# A nanobody interface on a TerB family protein

A phenylalanine set among aspartates on one helix marks this site on the target, a bacterial TerB family tellurite resistance protein. The binder is a nanobody whose three CDR loops all reach the site. Every structure and binding effect described here is computed, not measured.

Target sequence: MTQPQREALFDLLTLSIYADAHISLTEERLLESAFIAEGWDSEYPKSLFIDESFARAREMAESDDSIFDYINERAQVFTTKTAQKEVLGVVKGILKSDGETPEENEFYSLLVQALPKAK

Starting nanobody: QVQLVESGGGLVQAGGSLRLSCAASGSTSRILSMGWYRQAPGKERELVAAITLNGNTNYADSVKGRFTISRDNAKNTVYLQMNSLKPEDTAVYYCNFQKFLFRGRRFRSENYWGKGTPVTVSS

Backbone model:
Amino acid sequence: MTQPQREALFDLLTLSIYADAHISLTEERLLESAFIAEGWDSEYPKSLFIDESFARAREMAESDDSIFDYINERAQVFTTKTAQKEVLGVVKGILKSDGETPEENEFYSLLVQALPKAK
Amino acid sequence: QVQLVESGGGLVQAGGSLRLSCAASGSTSRILSMGWYRQAPGKERELVAAITLNGNTNYADSVKGRFTISRDNAKNTVYLQMNSLKPEDTAVYYCNFQKFLFRGRRFRSENYWGKGTPVTVSS
């Protein structure tokens, strides 16, 4: 995953915590799931990005339109089949560990539908 | 909240073509997938084709290579181009729109259905 893709994945996961009562993630697991704990390729401070991601998620979770637009916008960075498989694999793993069936989960379904045509 | 109107059905000879359209009106924000289903008498409704918000398509095996789904997001309209029609394609065709909702702190979706447009393919 590229740095923009890791950031987008982190933003999607923080939104899901606010929006989906069936998703429970610790900050540590969130960082690992988005590949941020092990890889940060930016001069922008990681801790500031994390704080800002949570703040954005709180704001976007206030309406249907903002949630829809945010997920669709963030999904656009996953432009290859490989990147899309990685993102969906991460979300599936989180849902399965929470006892969910990923293909029946509405967050997973929305993400699948928002992904661009793969190159 | 969302009303769907299909058009373009009718009677056609085998080997012919039809183009179905379905337009949404009402609360048309946050539409995710659009699709076409069909139901022949005495059978269950089956998926024909679906297209996601960003253009990924899925087709029933029986129509691959003959049918093409497309969408116009600005008009909230989905199309089905049906070529090389066979008598087995005879059915009532229904459009389906899936709309995103966030309700009760949960991601949700709702499905809206048109009233159907009959297609008859004579041999």
């Amino acid at each position: 995953m590229t740095q923009p893709q890791r950031e987008a994945l982190f933003d999607l996961l923080t939104l899901s915590i606010y929006a989906d009562a069936h998703i429970s993630l610790t900050e540590e697991r969130l960082l690992e799931s988005a590949f941020i704990a092990e890889g940060w390729d930016s001069e922008y401070p990681k801790s500031l990005f994390i704080d800002e991601s949570f703040a954005r998620a709180r704001e976007m979770a206030e309406s249907d339109d903002s949630i829809f637009d945010y997920i669709n916008e963030r999904a656009q960075v996953f432009t290859t089949k490989t990147a899309q498989k990685e993102v969906l694999g991460v979300v599936k793993g989180i849902l399965k560990s929470d006892g969910e069936t990923p293909e029946e989960n509405e967050f997973y379904s929305l993400l699948v539908q928002a992904l661009p045509k793969a190159k | 909240q969302v009303q769907l109107v299909e058009s373009g059905g009718g009677l056609v000879q085998a080997g012919g073509s039809l183009r179905l359209s379905c337009a949404a009106s009402g609360s048309t924000s946050r539409i995710l997938s659009m699709g076409w289903y069909r139901q022949a008498p005495g059978k269950e409704r089956e998926l024909v084709a679906a297209i996601t918000l960003n253009g990924n398509t899925n087709y029933a095996d029986s129509v691959k290579g003959r049918f093409t789904i497309s969408r116009d997001n600005a008009k909230n309209t989905v199309y089905l181009q049906m070529n090389s029609l066979k008598p087995e394609d005879t059915a009532v065709y229904y459009c389906n729109f899936q709309k995103f909702l966030f309700r009760g702190r949960r991601f949700r979706s709702e499905n809206y259905w048109g009233k159907g447009t009959p297609v008859t393919v004579s041999s």

Residues are numbered sequentially along each chain, with no antibody numbering scheme. At the start, the binder's CDR1 lies by target Asp64, Asp65 and Phe68, and CDR2 by target Asn72 and the stretch from Gln113 to Lys117. CDR3 covers a largely nonpolar patch that includes target Ala19, Ile67, Phe68 and Leu110. Each trial makes its swaps in the binder, starting from the best design so far.

## CDR2 and the middle of CDR3

Given N54G, the model expects improved binding. Binder Asn54 hydrogen-bonds to target Asn72 and the backbone of Ala114. Glycine gives up those bonds, but the backbones of binder residues 53 and 54 now both bond to the backbone of target Gln113. Removing the side chain may let the loop settle closer, outweighing the polar contacts lost here and elsewhere. The swap is kept.

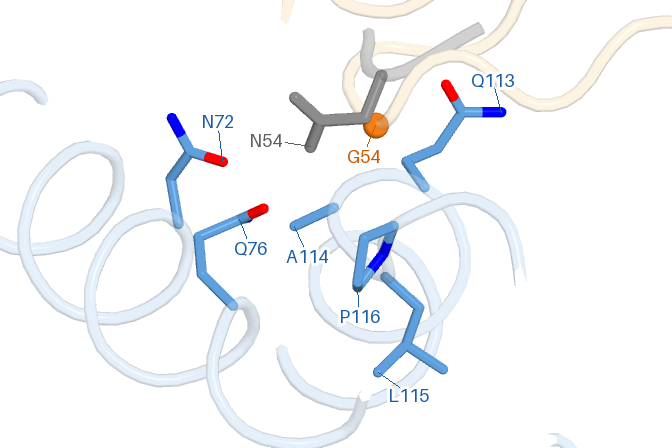
N54G near target Asn72, Gln113 and Ala114, with the old side chain gray, the new one orange and target residues blue. Each close-up shows one of several predicted models, with close polar atoms joined by dashes; the text goes by what most predictions agree on, which may be fewer bonds.

With T52S and F102G together, the predicted grip is about as tight as before. Binder Thr52 rests against target Gln113, which serine only grazes. In CDR3, glycine gives up Phe102's contacts with target Ala19 and Ile67 and hardly reaches Asp64. New bonds from the binder's backbone, including one from Arg103 to target Asp64, may compensate. Neither swap is kept.

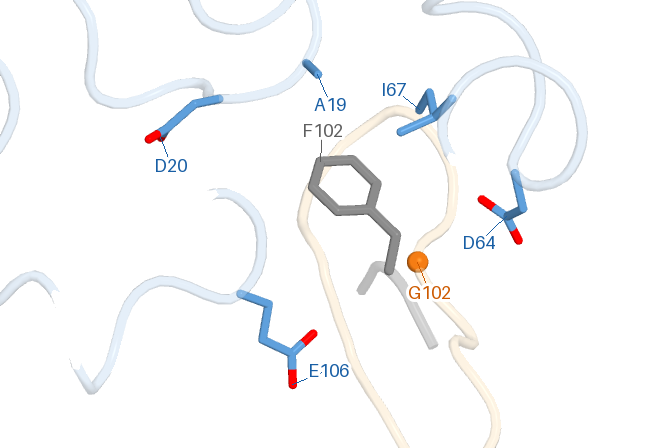
F102G beside target Ala19, Asp64 and Ile67.

The L53I variant's predicted affinity rises above that of the best design so far. Binder Leu53 touches target Phe68, Asn72 and Ala114 and bonds to the Gln113 backbone. Isoleucine keeps only the Phe68 contact in this model, while binder Ser33 regains a hydrogen bond to target Gln113. The contacts do not readily explain the gain, though a side chain that branches near the backbone might steady the loop. The swap is kept.

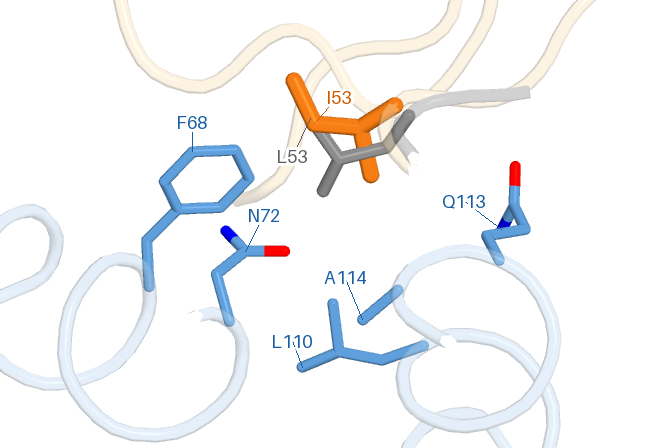
L53I with target Phe68, Asn72, Gln113 and Ala114.

## CDR1 and CDR3 around target Phe68

There is reason to expect that I31K with F100Y makes binding much weaker. Binder Ile31 only brushes target Phe68, whereas Phe100 nestles among target Asp64, Ile67, Phe68 and Leu110. After the swaps, the binder cannot be placed reliably, so there are no new contacts to read. A hydroxyl may be hard to bury in this mostly greasy spot, but the lysine could also be responsible. Both are dropped.

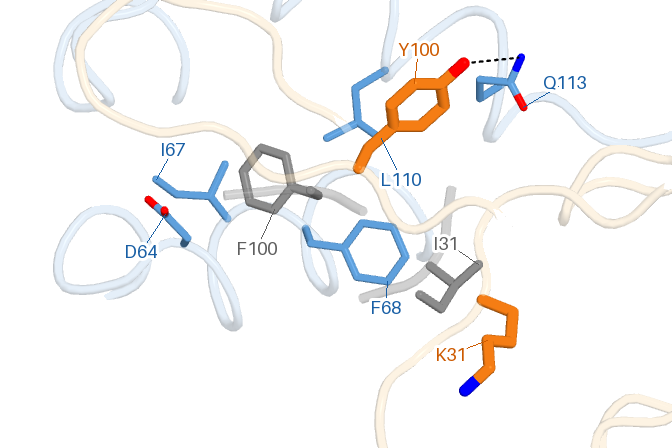
F100Y and I31K with target Asp64, Ile67, Phe68 and Leu110.

Given F100W alone, the model expects greatly diminished binding. Tryptophan still meets target Ile67, Phe68 and Leu110 and adds a hydrogen bond to the Glu106 backbone, but it leaves Asp64 and the whole binder shifts. Binder Arg30 loses its salt bridge to target Asp64, and binder Leu32 comes away from target Phe68. The larger ring appears to fit only by displacing its neighbors, and Phe100 stays.

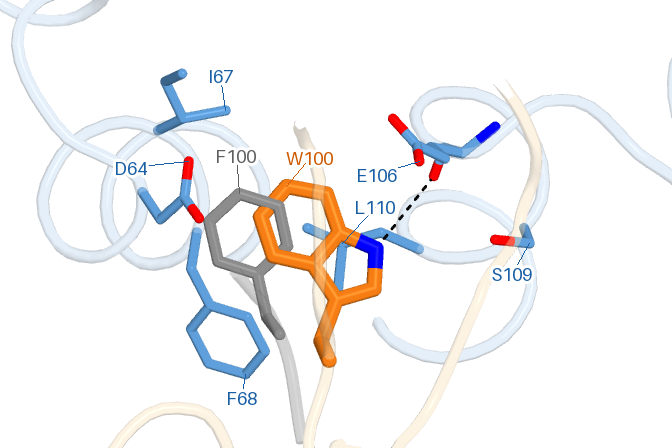
F100W among target Ile67, Phe68, Glu106 and Leu110.

With S29R and L32I, the predicted grip is tighter than before. Binder Ser29 hardly reaches target Asp65, while the long, positive arginine lies against it and forms a salt bridge. At binder position 32, isoleucine keeps leucine's contact with target Leu110 and trades Phe68 for Gln113. Charge pairing on this acidic helix is a plausible source of the gain, though neither swap is tested alone. Both are kept.

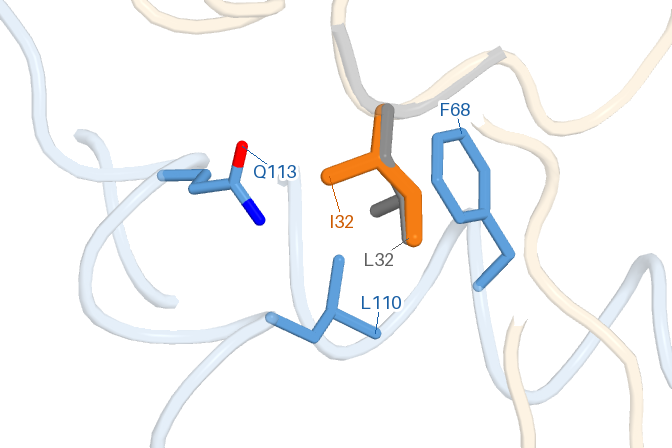
L32I with target Phe68, Leu110 and Gln113.

## Around target Asp64 and Gln113

Pairing Q98L with F102R gives a predicted affinity above that of the best design so far. Leucine loses binder Gln98's hydrogen bond to target Gln113. Arg102 gives up the phenylalanine's contact with target Ala19 but stays against Asp64 and Ile67, adding a salt bridge to Asp64 and a hydrogen bond to the Ala61 backbone. In CDR1, Arg30 loses its bridge to target Asp64 and Arg29 gains one to target Asp69. Arginine seems suited to this border between nonpolar and acidic surface, although the trial cannot divide the credit. Both swaps are kept.

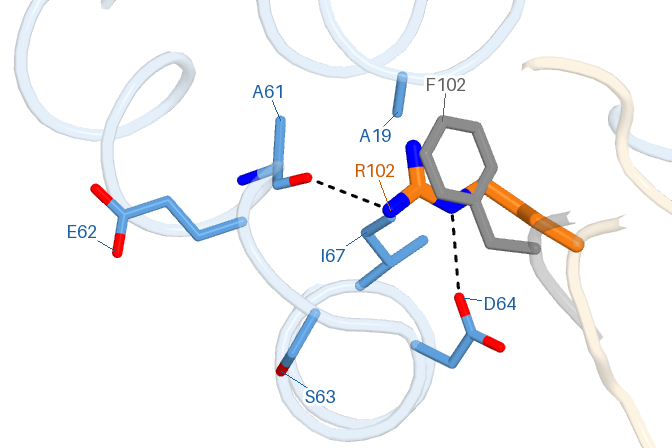
F102R with target Ala19, Ala61, Asp64 and Ile67.

There is reason to expect that L98M makes binding neither stronger nor weaker. Both side chains only skim target Gln113, which suggests that neither adds much directly. The bridge from binder Arg29 to target Asp69 disappears at no evident cost. Leu98 stays.

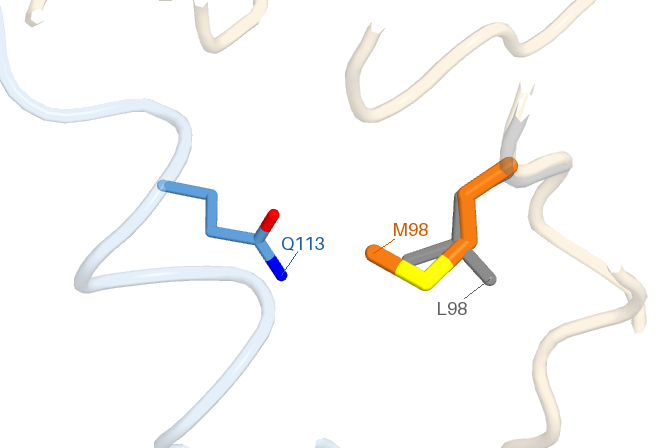
L98M beside target Gln113.

Given T52I, the model expects diminished binding. In the best design so far, binder Thr52 both touches target Gln113 and hydrogen-bonds to its backbone. Isoleucine keeps the contact but has no hydroxyl for the bond, and neighboring Ile53 loses a contact it has by now made with target Ala114. These changes alone do not establish the cause. The swap is dropped.

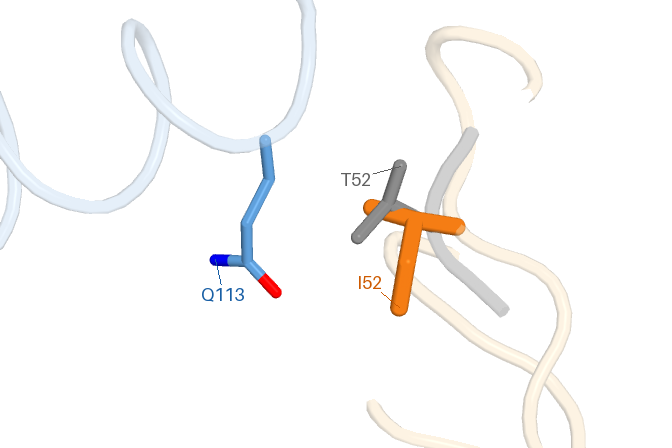
T52I beside target Gln113.

With I31D and R102A, the predicted grip is far looser than before. Binder residue 31 remains at the fringe of target Phe68. Ala102 retains the backbone bond to target Asp64 but loses arginine's salt bridge, its bond to Ala61 and its contact with Ile67. Binder Arg30 resumes its bridge to target Asp64. The lost arginine probably matters, and an aspartate near an acidic helix may add to the damage. Neither swap is kept.

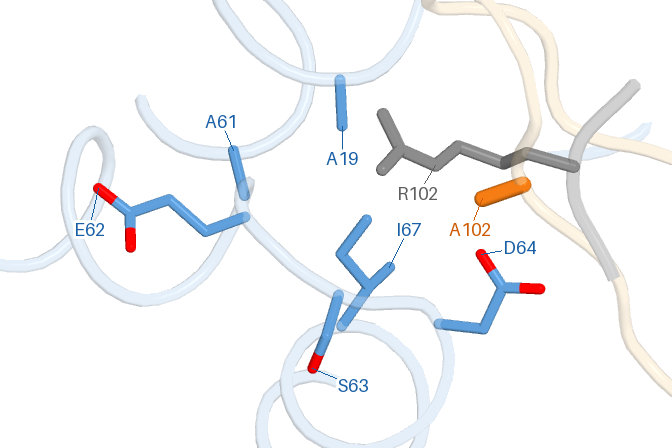
R102A with target Ala61, Asp64 and Ile67.

The R102K variant's predicted affinity sinks below that of the best design so far. Lysine lies against target Ala19 and Ile67 and keeps the backbone bond to Asp64. However, it neither bonds to target Ala61 nor forms the Asp64 salt bridge, which passes to binder Arg30. Positive charge alone seems insufficient, and arginine's broad, branched tip may be what reaches both partners. Arg102 stays.

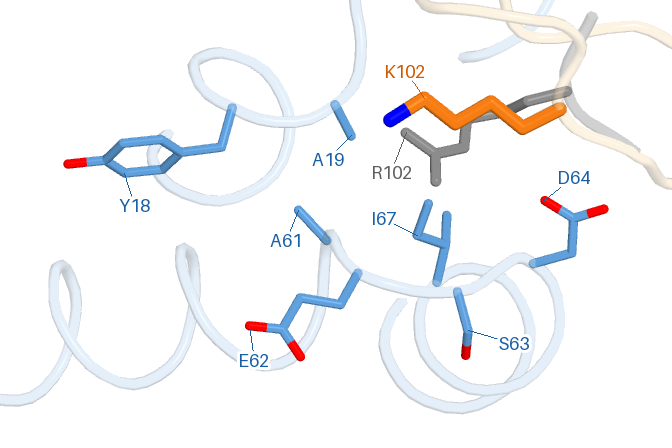
R102K with target Ala19, Ala61, Asp64 and Ile67.

## The rim and center of the site

There is reason to expect that N56W leaves binding about as strong as before. Like asparagine, tryptophan at this CDR2 position bonds to the backbone of target Leu115 and touches Lys117. It also reaches target Pro116, and binder Gly54 gains a backbone bond to target Lys117. Extra contact along this rim loop apparently adds little, and Asn56 stays.

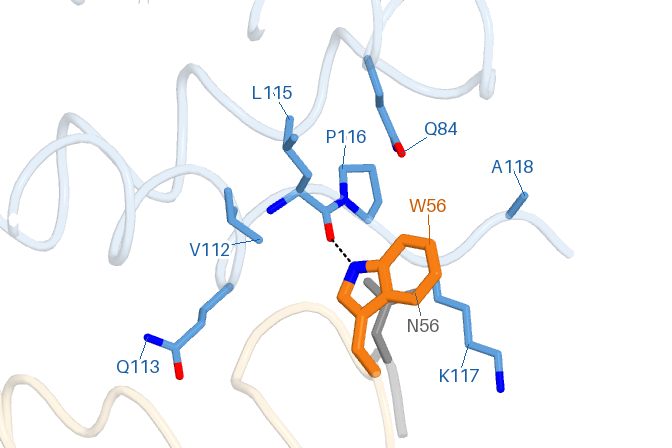
N56W along target Leu115, Pro116 and Lys117.

Given T52F, the model expects essentially unaltered binding. Phenylalanine lies against target Gln113 without threonine's hydrogen bond to the backbone. Isoleucine lacks that bond too, so its absence cannot alone explain the T52I result. The difference may lie in how each side chain sits beside binder Ile53. Thr52 stays.

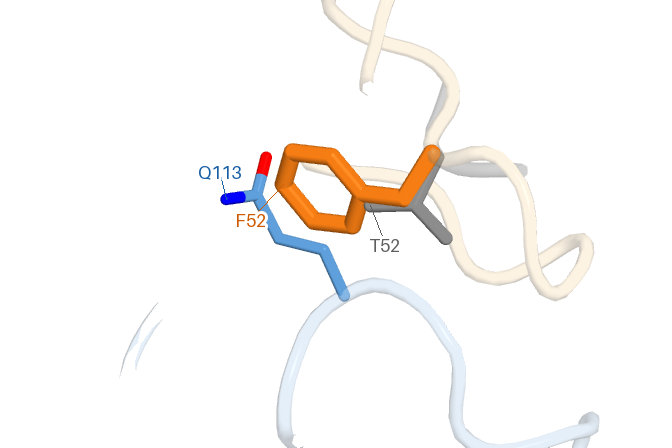
T52F beside target Gln113.

With L101F, the predicted grip is no tighter or looser than before. Leucine and phenylalanine at this CDR3 position both make only glancing contact with target Asp64, so the ring seems to find nothing new to cover. The swap is not kept.

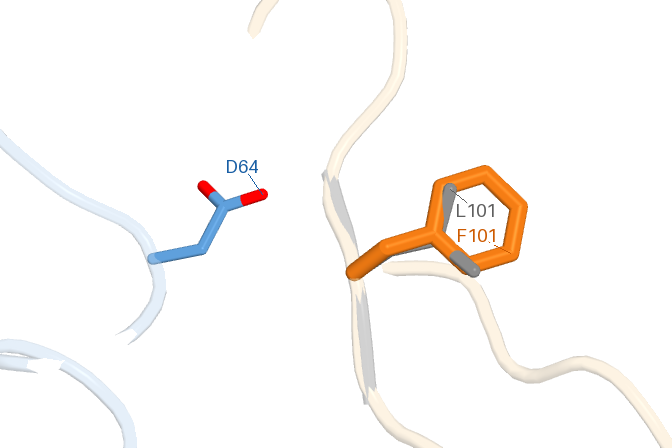
L101F beside target Asp64.

Combining N56D with F100V puts predicted affinity far below that of the best design so far. Asp56 loses the bond to target Leu115 and scarcely reaches Lys117, despite their opposite charges. Val100 makes no lasting contact with the target. Binder Arg102 also loses its bond to target Ala61, and binder Phe107 leaves target Ile71. Valine is probably too short to fill the central patch, though the aspartate may share the blame. Both swaps are dropped.

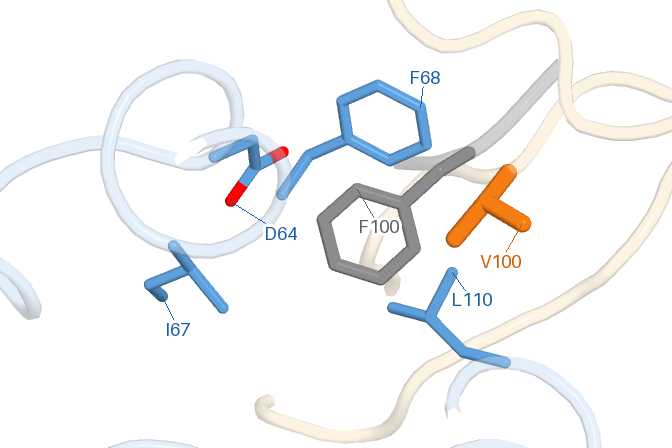
F100V with target Asp64, Ile67, Phe68 and Leu110.

## The resulting interface

The best design overall carries S29R, L32I, L53I, N54G, Q98L and F102R. It is predicted to bind far better than the starting nanobody, and its interface is modelled with confidence.

Final nanobody: QVQLVESGGGLVQAGGSLRLSCAASGSTRRIISMGWYRQAPGKERELVAAITIGGNTNYADSVKGRFTISRDNAKNTVYLQMNSLKPEDTAVYYCNFLKFLRRGRRFRSENYWGKGTPVTVSS

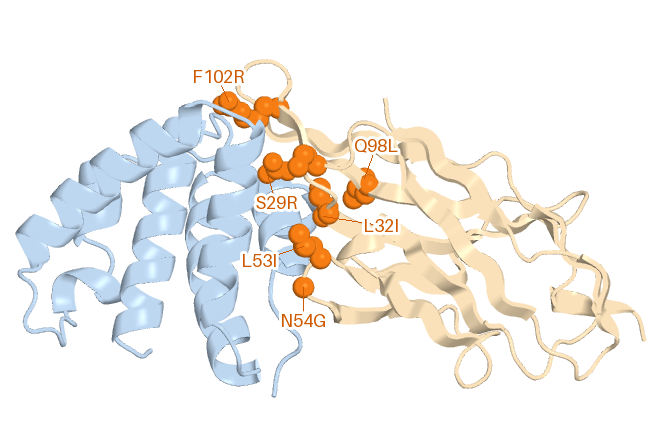
The whole final complex, with the target pale blue, the binder pale orange and side chains that differ from the start as orange spheres.

## What the target wants

At the center, the predictions favor phenylalanine at binder position 100, against target Ile67, Phe68 and Leu110. Binder Phe107, never varied, covers the adjoining nonpolar surface, with Ile32 and Ile53 flanking the patch.

Along the target's acidic stretch of Asp64, Asp65 and Asp69, the predictions favor arginines at binder positions 29, 30 and 102. The evidence is most direct at 102, where arginine also reaches the backbone of target Ala61.

In CDR2, they favor glycine at 54, bonding backbone to backbone with target Gln113. Binder Thr52 and Asn56 add bonds to the target's backbone, but the aromatic replacements tried there do about as well. Binder positions 98 and 101 tolerate the nonpolar alternatives tried.

The predictions argue against tryptophan at binder position 100, lysine at 102 and isoleucine at 52. Tyrosine or valine at 100, alanine at 102, lysine or aspartate at 31 and aspartate at 56 also call for caution, though each fares badly only in a paired trial that cannot isolate its effect.